Designing a minibinder against a Providencia Sel1 repeat protein

A tryptophan, one residue from the end of the target sequence, marked one edge of the binding site. From there a mostly helical surface of aromatic and aliphatic side chains ran to a cluster of glutamates. The target was a Sel1 repeat family protein from Providencia, possibly a single domain of it, and the 72-residue minibinder faced it with helices 3 and 4. All structures and binding outcomes here were computed, and none was measured.

Target: MIALSYPLNSIYKKYANKPSDPMAQFYLAEMYFEGKGVSKNYSRAIEWYIKSANQGYADAQLELGYLYYYGDVIKQDKDKASELFKKACLNGIEDYDELCAEWR

Starting binder: DLLARLLRRYADAIEAGRASSVSPERIAELSDSDQRYFRKIVALLAFYYELLGNPSPEQRSIMARVLRKRIE

This is the structural model for those sequences.
Amino acid sequence: MIALSYPLNSIYKKYANKPSDPMAQFYLAEMYFEGKGVSKNYSRAIEWYIKSANQGYADAQLELGYLYYYGDVIKQDKDKASELFKKACLNGIEDYDELCAEWR
Amino acid sequence: DLLARLLRRYADAIEAGRASSVSPERIAELSDSDQRYFRKIVALLAFYYELLGNPSPEQRSIMARVLRKRIE
């Protein structure tokens, strides 16, 4: 059960009243990024990813790292991508624990 | 499925210490969600590879296992 199979509308509804919660911020970002229940808006998605990542939410740190690595929707910055990947590993990414353990 | 074949090919190349390139055309055949996943894992592994400089066989095996885990 990964985020891709999640019913984003239900998650948005559950977390829309908790704008300071890093998990809620991450799912709001996902909704704007994919245009689920709202019009797609990369700028707003990135704002919410940054807020969530600044609170140490590993999934948001990983997503921002990906965006900075490729530079498709935000100006490429591989140094920032590297920093965010390290933070995500330190804060715990279940799917990549084995890889992150080598690095920690 | 196409994602699984691409992931297996990439994992095999990494474990063998070979350069692997999956053409942009093959990636574009994936669904949007599969493309997003593939791009994410490639970025993370490229960063890990650069950090290590010359990954050991054991480190390459860990990287390959990450890719193969998604298939299983």

Each mutant was built on the incumbent, the best design up to that point, and compared with it. Mutations always refer to the binder, and the residues named as contact partners belong to the target.

Arg39Met replaced a helix 3 arginine that hydrogen-bonded to the target's Tyr66 and Tyr70 and formed a salt bridge with Asp72. Affinity was predicted to decrease. The mutant could not be placed reliably on the target, so its contacts were unknown. Methionine has neither charge nor a side-chain hydrogen-bond donor, which probably mattered at this polar spot.

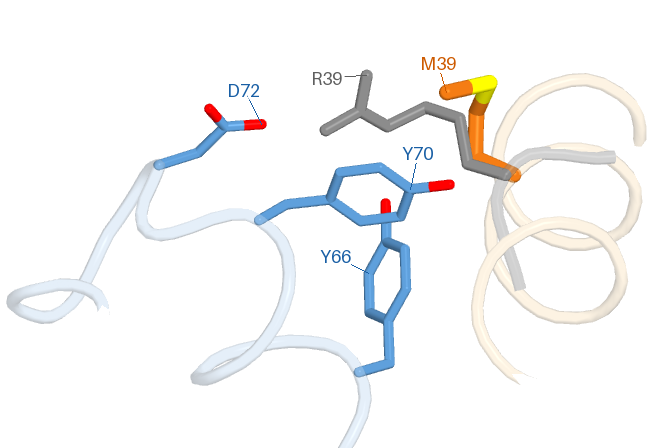
Arg39Met beside the target's Tyr66, Tyr70 and Asp72, with the old side chain gray, the new one orange and target residues blue. These views use one predicted model apiece and draw its polar contacts as dashes; the text counts only contacts that most of the models share.

Leu44Phe enlarged a helix 3 residue lying against the target's Phe85, Tyr96 and Leu99. The mutant outperformed the incumbent in the prediction and was carried forward. The ring kept those partners and reached Leu62, Cys89 and Ile93, apparently filling a hydrophobic pocket that leucine had left partly empty. The binder's Tyr48 and Arg70 also gained hydrogen bonds to the backbone of Leu99 and Asp95, respectively.

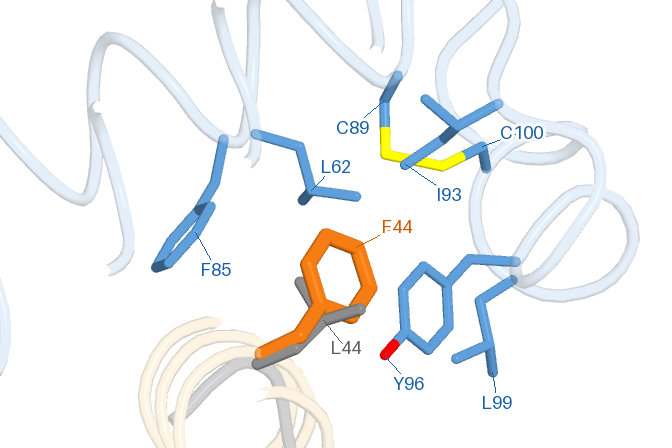
Leu44Phe among the target's Leu62, Phe85, Cys89, Ile93, Tyr96 and Leu99.

Arg36His+Phe47Leu+Leu51Ile changed helix 3. Arg36 had paired with the target's Glu30, Glu34 and Glu63, Phe47 had rested on Ser82, Phe85 and Lys86, and Leu51 on Trp103. The computed result was far worse. His36 hydrogen-bonded to Glu63 but formed no salt bridges, Leu47 shifted toward Tyr69 and Ala81, and Ile51 stayed on Trp103. Lost charge pairing and the lost ring were both plausible causes.

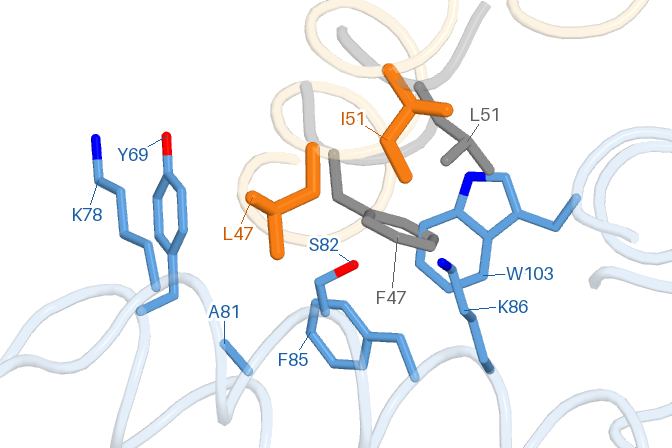
Phe47Leu and Leu51Ile near the target's Tyr69, Ser82, Phe85, Lys86 and Trp103.

In Ala46Gly+Phe47Leu+Arg65Lys, the Phe47 ring was removed along with an alanine that grazed the target's Tyr69 and a helix 4 arginine paired with Glu98. The modelled binder held the target much less firmly. Lys65 kept the salt bridge, while Leu47 lost Lys86. Glycine may also have loosened helix 3, a cost that contacts would not reveal.

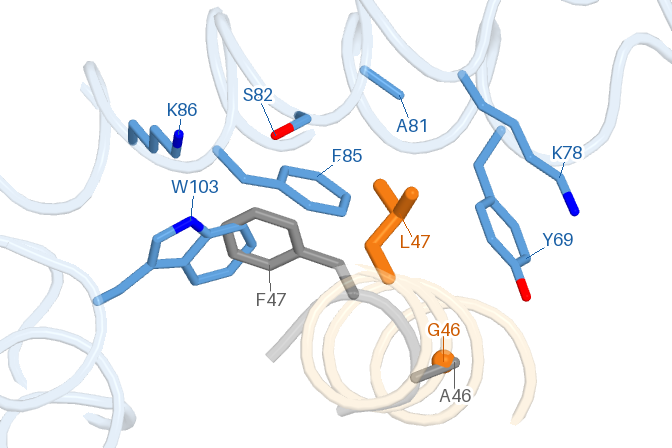
Phe47Leu and Ala46Gly near the target's Tyr69, Ala81, Ser82, Phe85 and Lys86.

Arg39Tyr+Phe47Leu altered the binder's contacts with Tyr70 and Asp72 and with the patch around Phe85. Predicted affinity fell sharply. Tyr39 kept the backbone hydrogen bond and packing with Tyr70 but could not form a salt bridge with Asp72, and Leu47 left Ser82 and Lys86. Either loss could have contributed.

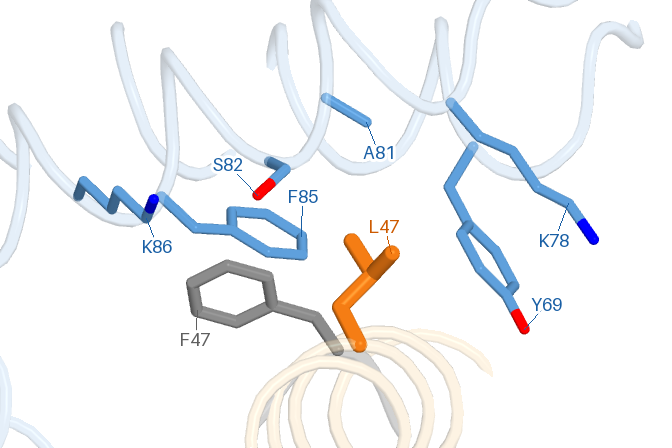
Phe47Leu with the target's Tyr69, Ala81, Ser82, Phe85 and Lys86.

Phe47Leu alone tested the ring that covered the target's Ser82, Phe85 and Lys86. This mutant was predicted to underperform the incumbent. Leucine picked up Tyr69 and Ala81 but lost Lys86, and the backbone hydrogen bonds made by the binder's Tyr48 and Arg70 disappeared. A broad, flat side chain seemed to suit this patch. The drop was smaller than in the combinations containing Phe47Leu, suggesting that their other mutations had added costs.

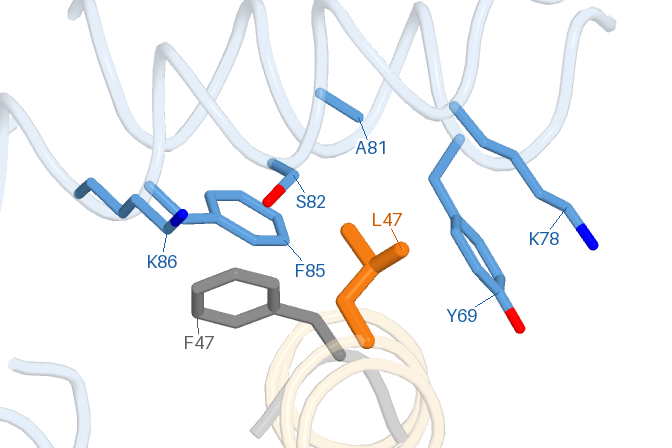
Phe47Leu beside the target's Tyr69, Lys78, Ala81, Ser82, Phe85 and Lys86.

Lys40Met+Tyr48Phe+Arg65Glu targeted polar contacts. Lys40 had paired with the target's Glu63, Tyr48 had hydrogen-bonded to Glu102 and the Leu99 backbone, and Arg65 had paired with Glu98. The calculation rated the mutant worse. Met40 lay against Leu62 and Tyr66, Phe48 against Leu99 and Trp103, and Glu65 had no lasting partner. The added hydrophobic contact apparently did not make up for the polar losses, though no single mutation could be blamed.

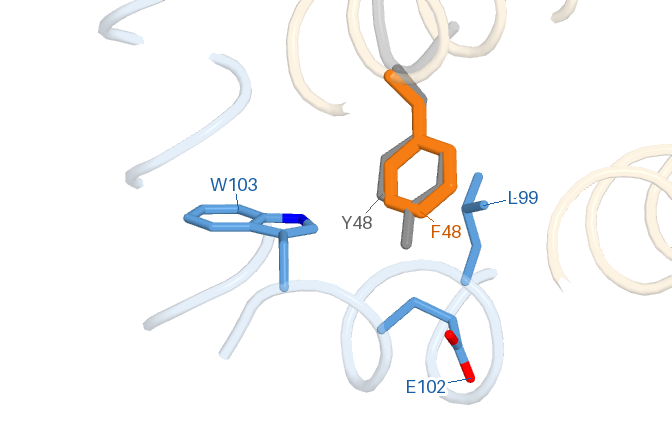
Tyr48Phe with the target's Leu99, Glu102 and Trp103.

Leu51Met+Arg65Asn changed a residue touching the target's Trp103 and the arginine paired with Glu98. The binder was expected to hold the target about as firmly as before, and the incumbent stayed. Met51 still touched Trp103, whereas Asn65 made no stable contact. The Glu98 salt bridge therefore looked dispensable, unless methionine had offset its loss.

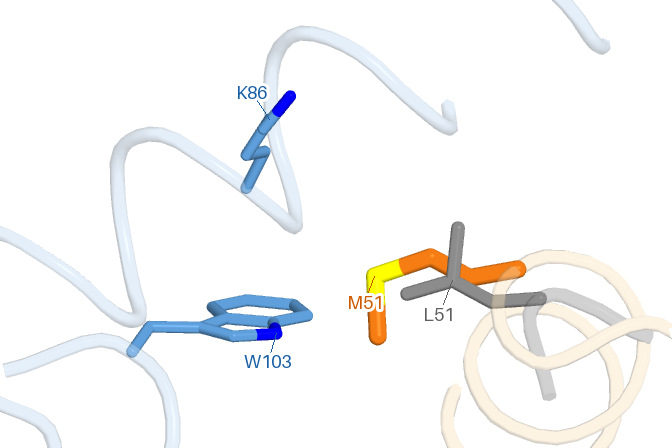
Leu51Met near the target's Lys86 and Trp103.

Arg39Lys+Phe44Tyr shortened the side chain paired with the target's Asp72 and added a hydroxyl to the ring in the hydrophobic pocket. Affinity was computed to decrease. Lys39 stayed on Tyr70 without reaching Asp72, and Tyr44 lost Cys89 and Ile93. A hydroxyl may be awkward to bury in that pocket, but its effect was not isolated.

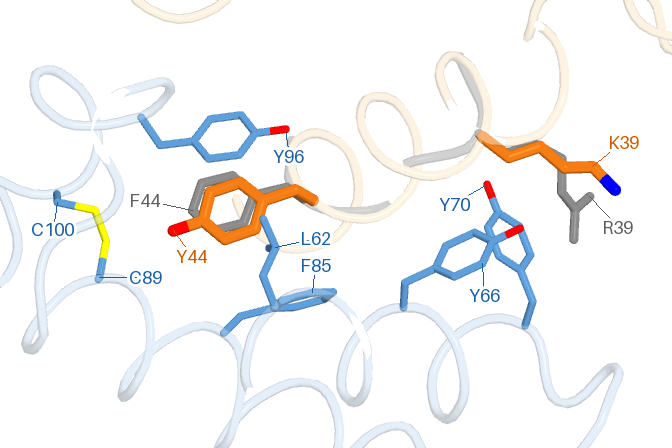
Phe44Tyr and Arg39Lys with the target's Leu62, Tyr66, Tyr70, Phe85, Cys89 and Tyr96.

Ile41Val+Phe47Trp trimmed a residue that only brushed the target's Tyr96 and enlarged the ring on Ser82, Phe85 and Lys86. The mutant was predicted to outperform the incumbent and took its place. Trp47 kept those partners, hydrogen-bonded to Ser82 and reached Trp103, while Val41 remained marginal. The indole's larger face and NH donor offered the likeliest explanation, although the two mutations were not tested separately.

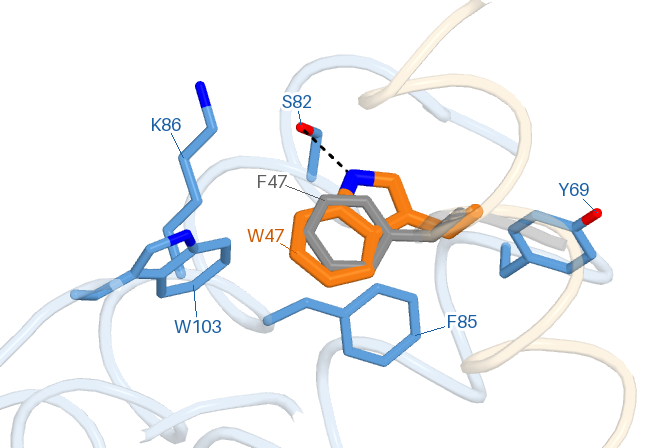
Phe47Trp with the target's Tyr69, Ser82, Phe85, Lys86 and Trp103.

Arg36Thr+Ala46Leu+Trp47Phe replaced the arginine at the target's glutamate cluster, the alanine near Tyr69 and the indole bonded to Ser82. The predicted outcome was far worse. Thr36 found no regular partner, Leu46 hardly engaged Tyr69, and Phe47 lacked both the Ser82 hydrogen bond and the Trp103 contact. Losses at both ends of the interface probably added up.

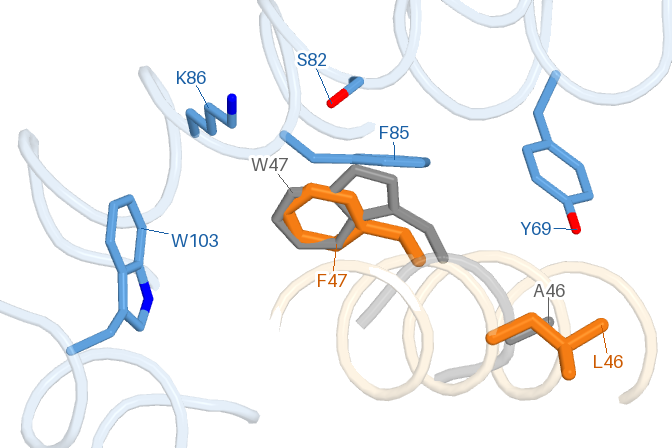
Trp47Phe and Ala46Leu near the target's Tyr69, Ser82, Phe85, Lys86 and Trp103.

Tyr48Lys replaced a ring that lay on the target's Leu99 and Trp103 and hydrogen-bonded to the Leu99 backbone. In the model, the binder held the target less firmly. Lys48 kept the hydrogen bond and added a salt bridge with Glu102, but lost the packing. This suggested that aromatic bulk was worth more here than a charge pair.

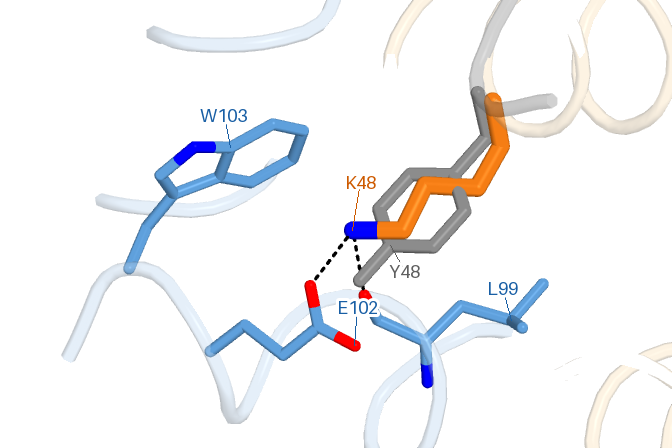
Tyr48Lys with the target's Leu99, Glu102 and Trp103.

Leu51Gln+Ile62Val+Arg70Gln changed the leucine on the target's Trp103, a helix 4 isoleucine on Glu98 and Leu99, and a helix 4 arginine that by then had no consistent partner. Affinity was predicted to increase, and the mutant became the incumbent. Gln51 stayed on Trp103, Val62 kept only Glu98, and Gln70 lay against Asp95 and hydrogen-bonded to its backbone. This attachment to a target loop may have helped, but the credit belonged to the set.

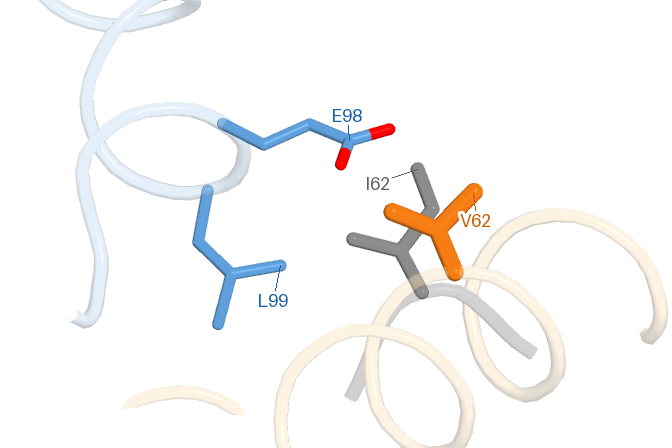
Ile62Val with the target's Glu98 and Leu99.

Lys40Asn+Val42Lys+Phe44Leu altered the lysine paired with the target's Glu63, a valine skimming Tyr70 and the pocket phenylalanine. The mutant was computed to underperform the incumbent by a wide margin. Asn40 kept Tyr66 but lost the salt bridge, Lys42 stayed peripheral, and Leu44 no longer reached Cys89 or Ile93. An underfilled pocket fitted the earlier result for Leu44Phe, and the lost charge may have compounded it.

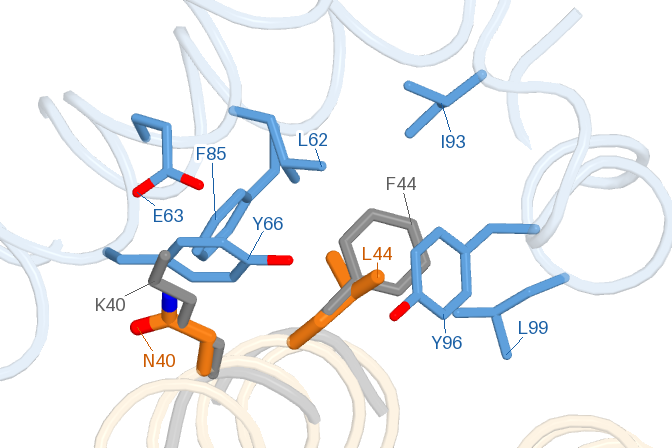
Phe44Leu and Lys40Asn with the target's Leu62, Glu63, Tyr66, Phe85, Ile93 and Tyr96.

Tyr48Lys was tried on the new incumbent, where the tyrosine still contacted the target's Leu99 and Trp103. The prediction was worse. This time lysine touched only Trp103, and the binder's Trp47 and Gln51 lost that residue. The tyrosine may have helped to seat its neighbors as well as covering Leu99.

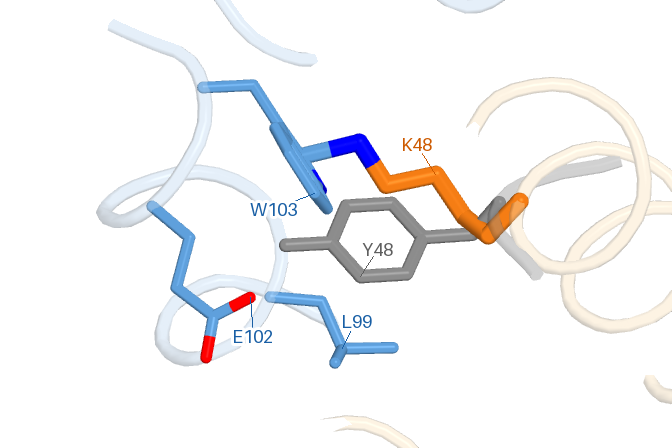
Tyr48Lys beside the target's Leu99, Glu102 and Trp103.

Arg36His+Tyr48Pro+Gln70Leu replaced residues bonded to the target's Glu34, Leu99 backbone and Asp95 backbone, respectively. The modelled hold on the target was much weaker. His36 hydrogen-bonded to Glu63 and Tyr66 instead, Pro48 touched only Trp103, and Leu70 lay on Asp95 and Tyr96 without a hydrogen bond. Beyond the lost bonds, proline probably strained helix 3.

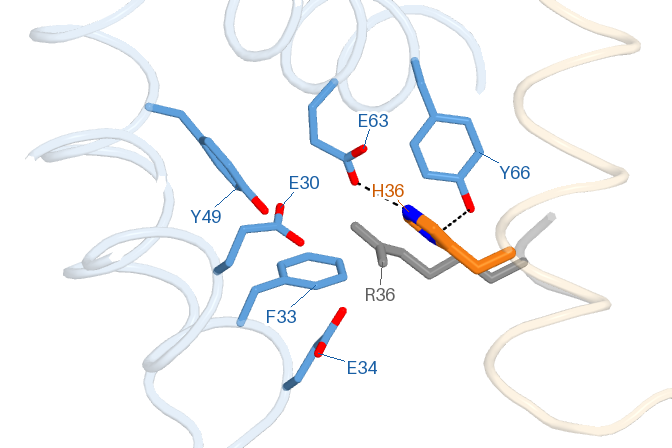
Arg36His with the target's Glu30, Phe33, Glu34, Tyr49, Glu63 and Tyr66.

Ser61Ala changed a helix 4 residue with no persistent target contact. Affinity was expected to stay about the same, and the incumbent was kept. Alanine made no such contact either, as suited a position outside the interface.

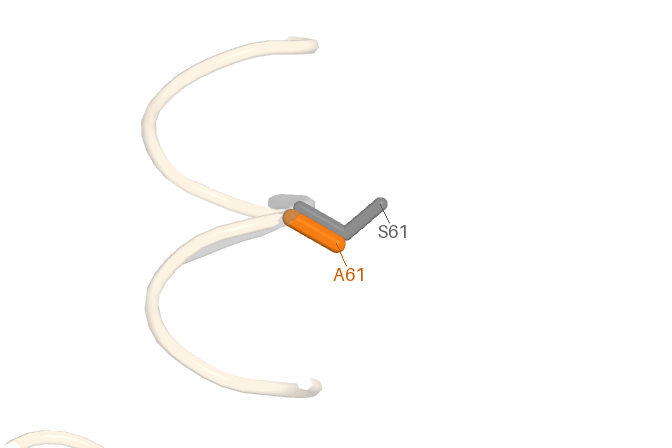
Ser61Ala, with no target residue close enough to be drawn.

Tyr48Lys+Met63Leu changed two binder residues resting on the target's Leu99. The mutant fell far short of the incumbent in the prediction. Lys48 hydrogen-bonded to the backbone of Leu99 and Ala101, and Leu63 moved to Trp103, while the binder's Phe44 lost Cys89 and Trp47 lost Trp103. Hydrogen bonds again seemed a poor substitute for the ring, and the steeper drop than with Tyr48Lys alone suggested a cost from Met63Leu.

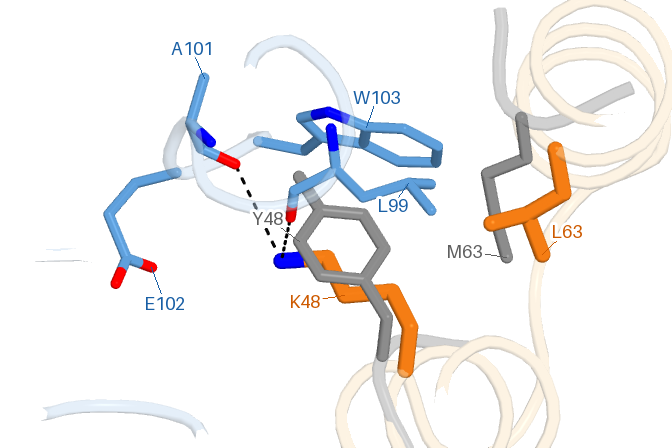
Tyr48Lys and Met63Leu with the target's Leu99, Ala101, Glu102 and Trp103.

Arg39Asp+Phe44Leu+Gln70Arg replaced the arginine on the target's Tyr70, the pocket ring and the glutamine bonded to Asp95. The computed result was far worse. Asp39 kept Tyr70, Leu44 lost Leu62, Cys89 and Ile93, and Arg70 did not settle on a partner. The poorly filled pocket probably contributed, and aspartate may have been repelled by the target's nearby Asp72.

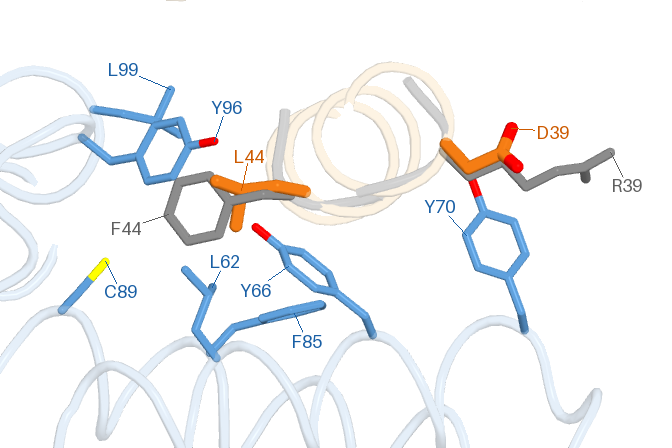
Phe44Leu and Arg39Asp with the target's Leu62, Tyr66, Tyr70, Phe85, Cys89 and Tyr96.

The best design overall carried Ile41Val+Leu44Phe+Phe47Trp+Leu51Gln+Ile62Val+Arg70Gln. It was predicted to bind far better than the starting binder, and its interface was modelled with confidence.

Final binder: DLLARLLRRYADAIEAGRASSVSPERIAELSDSDQRYFRKVVAFLAWYYEQLGNPSPEQRSVMARVLRKQIE

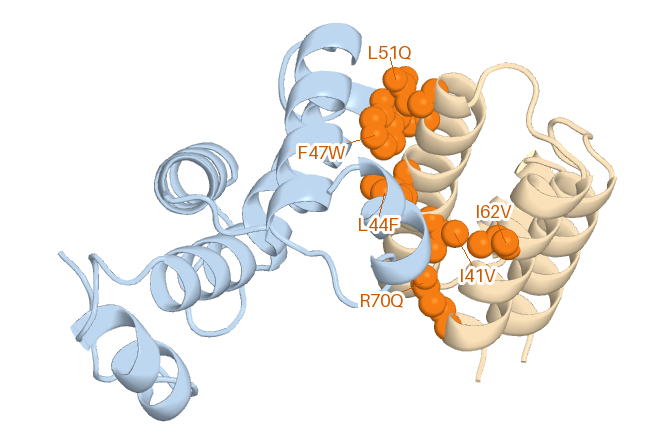
The final complex, with the target pale blue, the binder pale orange and side chains that differ from the start shown as orange spheres.

The predictions favored an aromatic core on binder helix 3. Position 44 did best as phenylalanine, filling the pocket formed by the target's Leu62, Phe85, Cys89, Ile93 and Tyr96. Position 47 favored a large ring, with the best design using tryptophan to span Phe85, Lys86 and Trp103 and hydrogen-bond to Ser82. Position 48 favored tyrosine, covering Leu99 and Trp103 while bonding to the Leu99 backbone.

Around that core, the predictions favored keeping the binder's Arg36 and Lys40 opposite the target's glutamates, Arg39 against Tyr70, Met63 on Leu99 and Gln70 at the Asp95 backbone, although most of this evidence came from combined mutations. Binder positions 51, 61 and 65 appeared more tolerant. The changes to avoid were leucine at 44 or 47, lysine at 48 and methionine at 39, and probably also the loss of positive charge facing the glutamate cluster or a glycine or proline within helix 3.